Interviewer: How does a nanobody grip a mostly helical surface where oily and aromatic side chains lie among charged ones? That is the problem posed by this site on a bacterial RelE/ParE family toxin from a type II toxin-antitoxin system.

The target is: MRIQILDLAKEDLVAGYRFYEKQEAGLGAYFLRHLYTDIDGLAITAGTHLKPYRHFHRALSKRFPFAIFYTVEDKVVKVRAITDCCRRPSWIRRHLRGA

The starting nanobody is: QVQLVESGGGLVQPGGSLRLSCAASGFTLDDYNVIILGWFRQAPGQGLEAVAAIFVRIDLTYYADSVKGRFTISRDNSKNTLYLQMNSLRAEDTAVYYCAANLYGRGSPGPGRSYWGQGTLVTVSS

Modelled complex:
């Protein structure tokens, strides 16, 4: 399947980069590399993940404590949000309203 | 062989402007393997700070809070060159500025491959 990263998820990736890069120079790039690898894996695994938030599938990053929220539309995996797993469910629900 | 070569540093008065250039060779700036193209700086006695970056895959830019609204990162893919336009310069912008590229590595779970230029000195002084 083809992968499209939507605007909210793009901003989520930038926020994650900023968070990790402040901790250590280069850690932001490491975060992005692993998240991109997780996202690319959805080309094979899309549609197999549970939907804990309405119509959004949730895949967990293999390396980082982040969840990737996506939908599948016309054989396109649309990545809609990427959130820190430590966020409270109410924060995640609010964030997903902009997805 | 990947190389990054900075130019455009120098002495400038507060409130002035400079444009830094970074000529890349051995890869193209728009290659899908490029994760980040960026400018970093190190002031005397300070650690390395990310100043501005292009997130190539998602076509977005990042700026450190200290430079947002004053600095603009850009690239010219036809010249394979990354730029940093620095306006409204302040004394605290005095640093060695480094061009950097992070490329997607082969199969490794590590940070990928990071390439750095030699640095160019920017001095902001009255």
């Amino acid at each position: 399947m083809r992968i499209q990263i939507l605007d909210l998820a793009k901003e989520d990736l930038v926020a994650g980069y900023r968070f990790y890069e402040k901790q250590e120079a280069g850690l932001g790039a490491y975060f992005l590399r692993h998240l991109y690898t997780d996202i690319d894996g959805l080309a094979i695994t899309a549609g197999t993940h549970l939907k804990p938030y309405r119509h959004f599938h949730r895949a967990l990053s293999k390396r980082f404590p982040f969840a990737i929220f996506y939908t599948v539309e016309d054989k396109v995996v649309k990545v809609r949000a990427i959130t820190d797993c430590c966020r409270r469910p109410s924060w995640i629900r609010r964030h997903l309203r902009g997805a | 062989q990947v190389q990054l070569v900075e130019s455009g540093g120098g002495l400038v008065q507060p409130g002035g402007s400079l444009r830094l250039s970074c000529a890349a060779s051995g890869f193209t700036l728009d290659d899908y393997n490029v994760i980040i193209l960026g400018w970093f700086r190190q002031a005397p006695g300070q650690g390395l700070e990310a100043v501005a970056a292009i997130f190539v895959r998602i076509d977005l830019t990042y700026y450190a809070d200290s430079v947002k609204g004053r600095f603009t990162i850009s690239r010219d893919n036809s010249k394979n060159t990354l730029y940093l336009q620095m306006n409204s310069l302040r004394a605290e912008d005095t640093a060695v500025y480094y061009c950097a590229a992070n490329l997607y590595g082969r199969g490794s779970p590590g940070p990928g491959r990071s390439y750095w230029g030699q640095g160019t000195l920017v001095t902001v002084s009255s």

Designer: It has to cover nonpolar surface without leaving polar groups cut off from both water and a partner. The structures and the effects of each swap are inferred by computation, not measured. Each mutant is built on the best design so far, the reference, and compared with it. Numbering runs sequentially along each chain, not by an antibody scheme.

Interviewer: What does Y104->F in CDR3 do?

Designer: Predicted affinity stays about level, so the starting design remains the reference. The tyrosine rests against target R33. Phenylalanine keeps that contact and adds target A29, while binder N102 loses its own contact with A29. The hydroxyl appears to be dispensable.

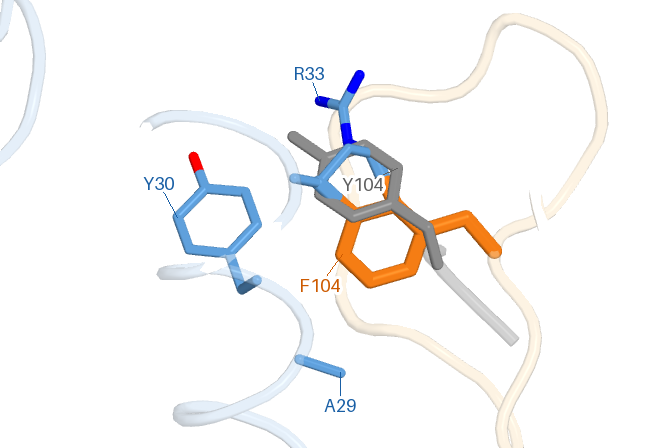
Y104->F near target A29, Y30 and R33, with the old binder laid onto the new pose; close-ups show the old side chain gray, the new one orange and target residues blue. Here and below, any dashes link polar atoms that lie close in one sampled model; the discussion ignores those that don't recur across predictions.

Interviewer: And I58->Y, in CDR2?

Designer: Predicted affinity falls sharply, and the swap is dropped. The isoleucine nestles against target I5, K10 and L13. The mutant cannot be placed reliably on the target, so there are no new contacts to interpret. A large ring with a polar tip may simply not fit there.

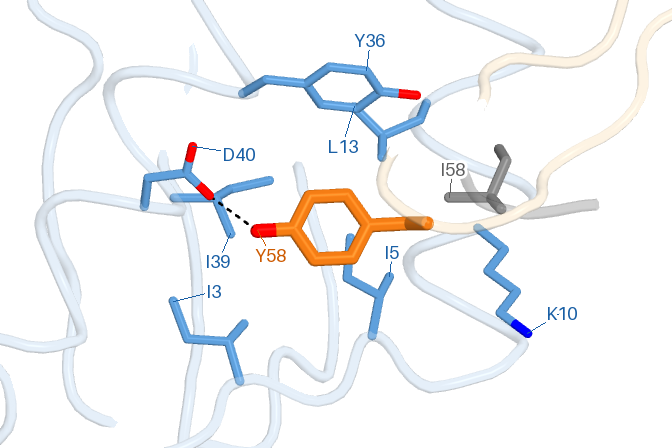
I58->Y with target I3, I5, K10, L13, Y36, I39 and D40.

Interviewer: What about F55->R, in the same loop?

Designer: It brings a large fall in predicted affinity, so F55 stays. That ring lies on a hydrophobic patch made of target V14, Y17 and L32. With arginine, no dependable binding arrangement emerges. A plausible reason is the cost of removing a charge from water and setting it against nonpolar surface.

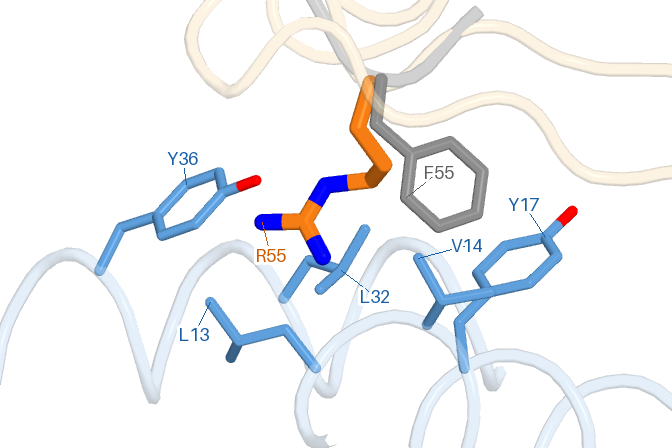
F55->R laid onto the earlier design's pose, with target L13, V14, Y17, L32 and Y36.

Interviewer: How does Y104->E fare?

Designer: There is little change in predicted affinity, and the reference stands. The tyrosine's contact with target R33 disappears, and glutamate finds no lasting partner, although its charge could complement the arginine. Since both phenylalanine and glutamate are tolerated, this side chain seems to contribute little.

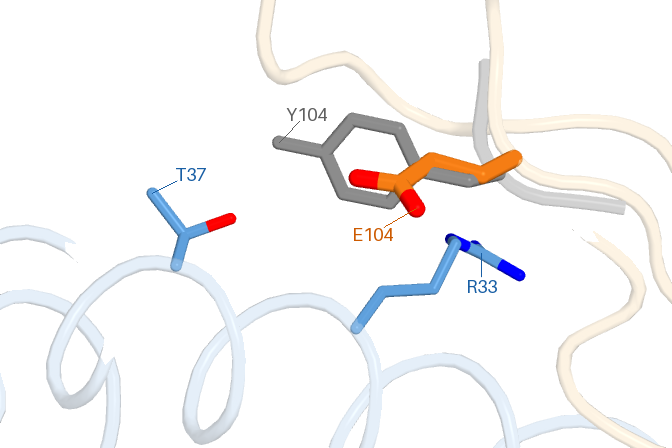
Y104->E with target R33 and T37.

Interviewer: What happens with L60->M in CDR2?

Designer: Predicted affinity rises, and this mutant becomes the reference. Leucine touches only target K10, whereas methionine lies along K10, E11 and V14. Its longer, unbranched chain probably follows the helix more closely. Even charged residues such as lysine and glutamate have carbon stems that a nonpolar side chain can lean on.

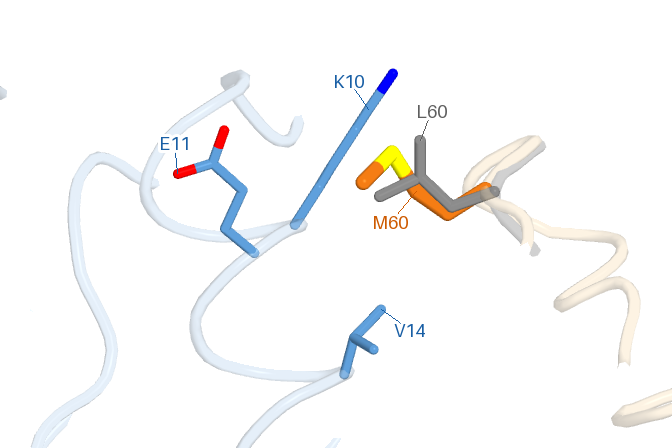
L60->M beside target K10, E11 and V14.

Interviewer: And S108->V in CDR3?

Designer: Predicted affinity hardly moves, so serine stays. In the reference it only grazes target R33, and valine makes no consistent contact. Elsewhere, binder framework K68 comes near target R18, putting two positive charges close together without an evident net penalty. Extra hydrophobic surface presumably gains nothing without something to cover.

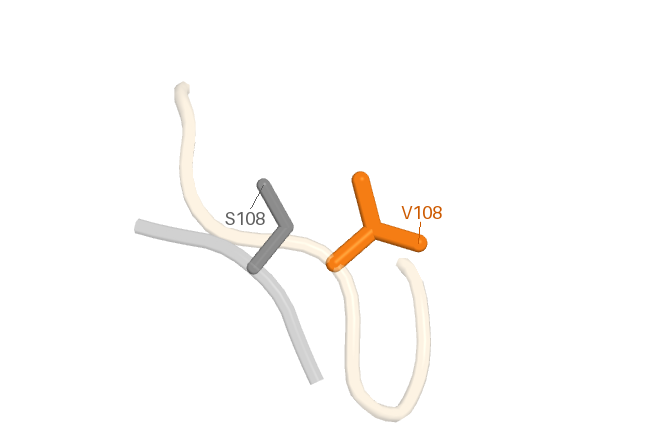
S108->V with the old binder laid onto the new pose and no target residue close enough to draw.

Interviewer: What does F55->Y give?

Designer: A fall in predicted affinity, and the swap is not kept. Tyrosine meets the same target residues as phenylalanine, V14, Y17 and L32, so the contacts alone do not explain it. The added hydroxyl may crowd the patch or lose water without finding a hydrogen bond.

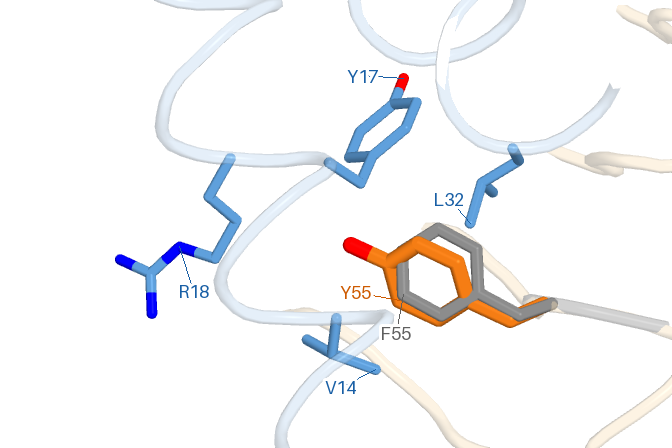
F55->Y with target V14, Y17, R18 and L32.

Interviewer: How about S108->G?

Designer: This leaves predicted affinity essentially unchanged, and the reference too. The serine's glancing contact with target R33 is gone. Neither a branched side chain nor the absence of one matters much, which suggests that this position is peripheral.

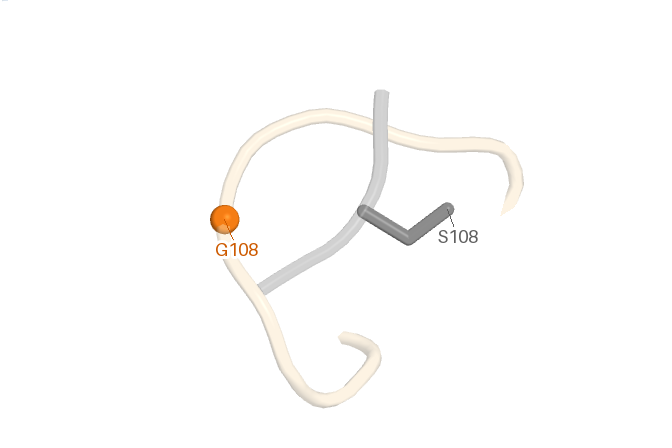
S108->G with the old binder laid onto the new pose and no target residue near enough to show.

Interviewer: What comes of N102->D, also in CDR3?

Designer: Predicted affinity rises, so D102 joins M60 in the reference. Asparagine just brushes target A29, while aspartate, nearly the same shape but negatively charged, forms a salt bridge with target R33. Binder Y104 gives up its contact with that arginine. In the binder's framework, the Y63 backbone gains a hydrogen bond to target R18, and D65 gains a salt bridge to it. Better charge pairing is a likely explanation, though the benefit could come from either arginine.

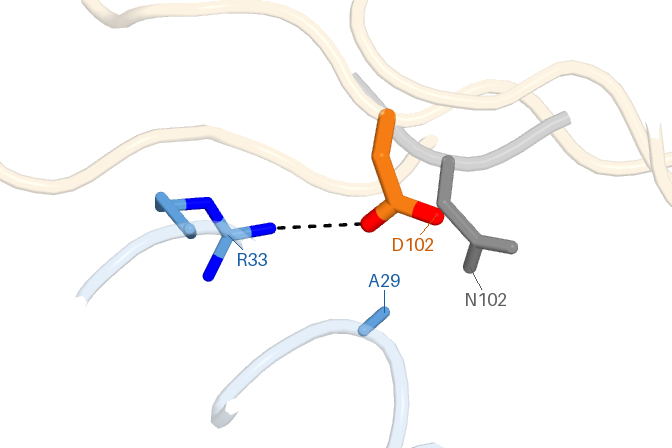
N102->D beside target A29 and R33.

Interviewer: And G112->F, further along that loop?

Designer: Predicted affinity is much the same, and the swap is left behind. Glycine is scarcely in contact with target R33. The new ring settles against it, but binder I35 loses its contact with the same residue, so one interaction may merely replace another.

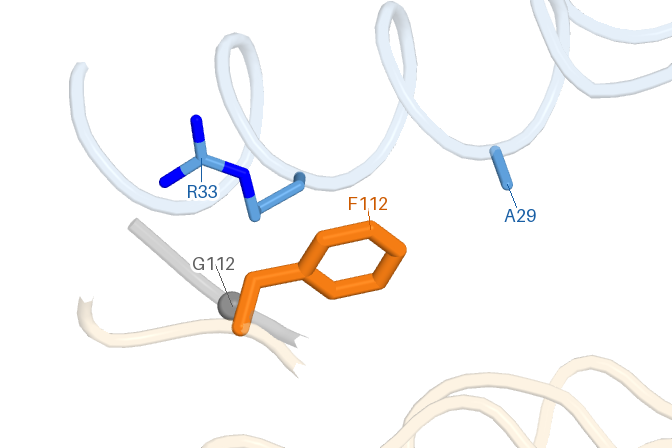
G112->F with target A29 and R33.

Interviewer: What does I35->V do in CDR1?

Designer: It makes no appreciable difference to predicted affinity, so I35 remains. Isoleucine sits against target R33 and Y36, and valine keeps both while also touching L32. Either of these branched nonpolar side chains seems adequate here.

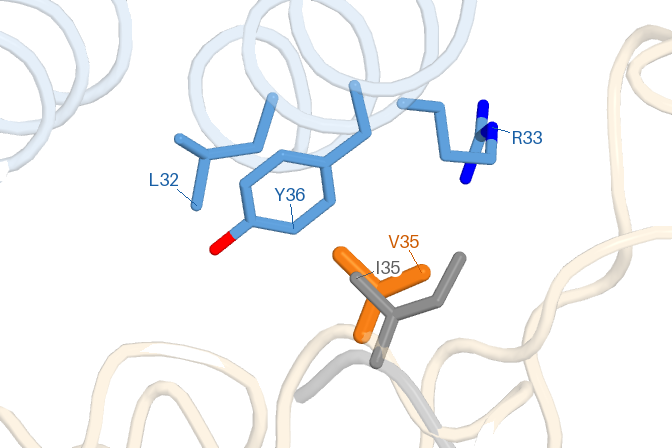
I35->V with target L32, R33 and Y36.

Interviewer: What about I58->Q?

Designer: Predicted affinity falls steeply, and the reference keeps I58. Isoleucine here contacts target I5, K10, L13 and Y36. Glutamine retains K10 and Y36 and hydrogen-bonds to the latter, but loses the hydrophobic I5 and L13.

The wider interface shifts as well. Binder Y104 meets target D40, binder P111 meets target H34, and binder S114 hydrogen-bonds to target R33. Meanwhile binder M60 leaves target E11, and binder Y63 and D65 both release target R18. The new interactions apparently cannot make up for those lost.

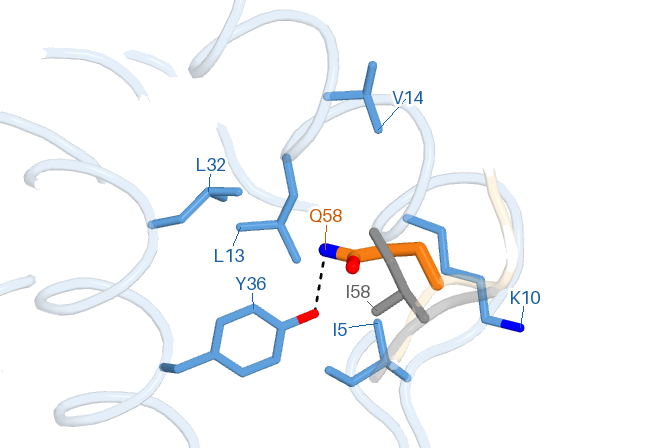
I58->Q among target I5, K10, L13, V14, L32 and Y36.

Interviewer: And I58->F?

Designer: Again the fall in predicted affinity is large, and the swap is discarded. Phenylalanine keeps target K10, L13 and Y36 but trades I5 for V14. Being hydrophobic is evidently not enough. Together with the tyrosine and glutamine mutants, this suggests a need for isoleucine's compact, branched, nonpolar shape.

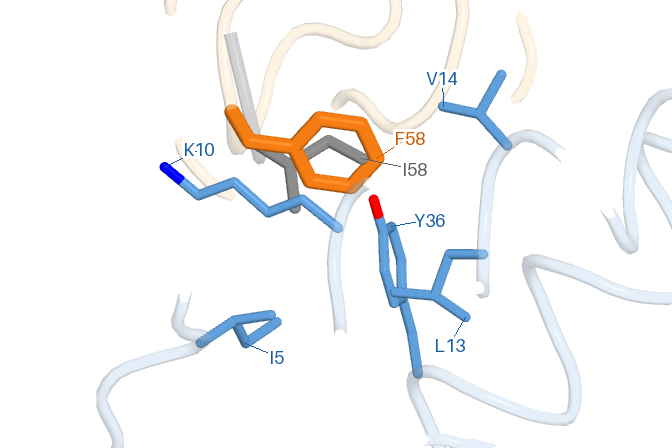
I58->F among target I5, K10, L13, V14 and Y36.

Interviewer: How does the neighbouring swap, R57->Y, turn out?

Designer: Predicted affinity falls a long way, so R57 is retained. Arginine lies against target Y36 and forms a salt bridge with target D40. Tyrosine does neither and touches target I5 instead, and the backbone hydrogen bond from binder Y63 to target R18 also goes. Arginine probably suits this spot because it offers both a surface for the ring and a charge for the carboxylate.

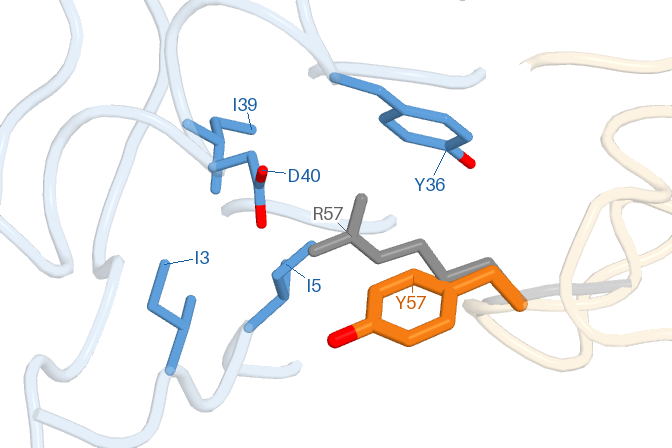
R57->Y with target I3, I5, Y36, I39 and D40.

Interviewer: What happens with I36->Q in CDR1?

Designer: Predicted affinity rises, making this mutant the reference, with M60 and D102 carried along. Isoleucine contacts target Y17, A29 and L32. Glutamine keeps only Y17, but adds a hydrogen bond to it. Binder D102 now rests on target A29 and loses its salt bridge with R33, while binder I35 parts from target Y36. A well-placed hydrogen bond may outweigh those losses, although its effect cannot be separated from the rearrangement.

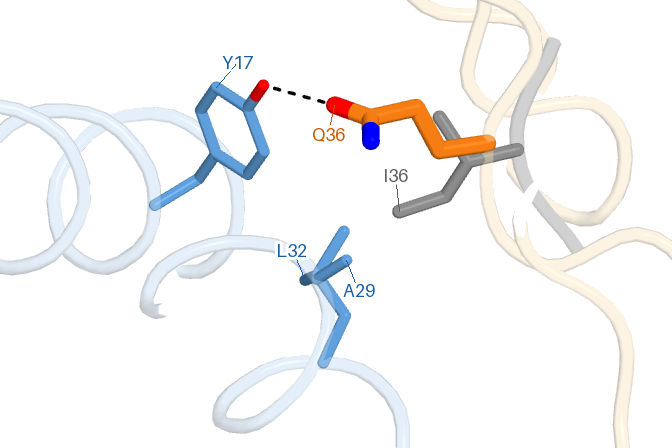
I36->Q beside target Y17, A29 and L32.

Interviewer: And F55->W?

Designer: The result is a steep fall in predicted affinity, and the reference holds. Tryptophan still covers target V14, Y17 and L32. Binder I35 regains target Y36, but binder M60 loses target E11 and binder Y63 loses its hydrogen bond to target R18. The bulkier ring may push neighbouring parts of the interface out of position.

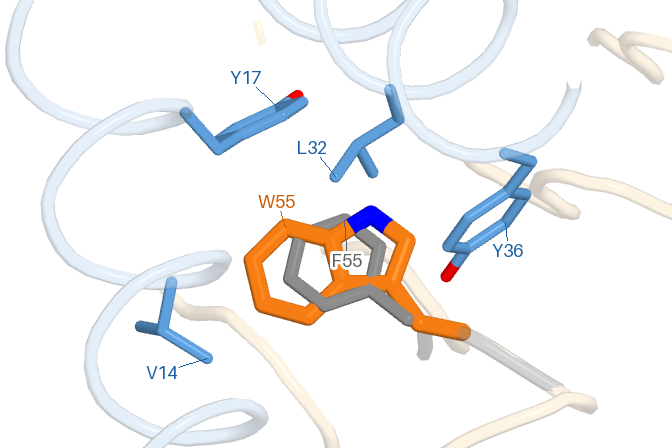
F55->W with target V14, Y17, L32 and Y36.

Interviewer: What does F55->N do?

Designer: Predicted affinity falls heavily, so phenylalanine stays. The modelled placement of this mutant is too uncertain to yield contacts. A small polar amide is presumably a poor substitute for the ring that covers target V14, Y17 and L32.

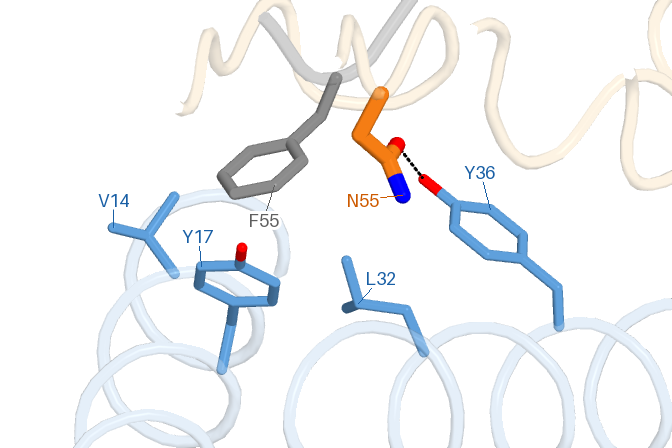
F55->N with target V14, Y17, L32 and Y36.

Interviewer: Which design is best overall?

Designer: The one carrying L60->M, N102->D and I36->Q. Its predicted affinity is far above that of the start, and its interface is modelled with confidence.

Its sequence is: QVQLVESGGGLVQPGGSLRLSCAASGFTLDDYNVIQLGWFRQAPGQGLEAVAAIFVRIDMTYYADSVKGRFTISRDNSKNTLYLQMNSLRAEDTAVYYCAADLYGRGSPGPGRSYWGQGTLVTVSS

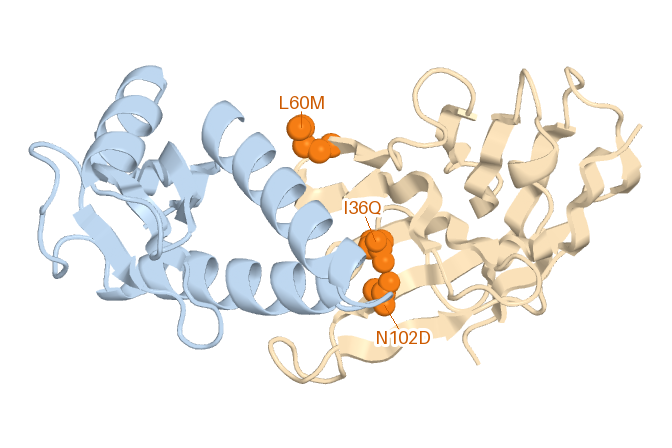
The whole final complex, with the target pale blue, the binder pale orange and the side chains that differ from the start as orange spheres.

Interviewer: So what does this target want from a binder?

Designer: The predictions favor a closely fitted CDR2. Binder F55 supplies a plain aromatic ring for target V14, Y17 and L32. Binder I58 supplies a compact, branched hydrophobe for target I5, K10 and L13, and binder R57 a long, positively charged side chain for target Y36 and D40. Every replacement tried at those positions lowers predicted affinity.

Around that core, they favor a flexible methionine at binder position 60, reaching along target K10, E11 and V14, and a glutamine at binder position 36 that hydrogen-bonds to target Y17. Aspartate is favored at binder position 102, near target A29 and R33, though its salt bridge is absent from the final model. The binder's framework also holds target R18 through Y63 and D65, neither of which is varied here.

The swaps tried at binder positions 35, 104, 108 and 112 make little difference. What the predictions argue against is added bulk or polarity at 55 and 58, and giving up the arginine at 57.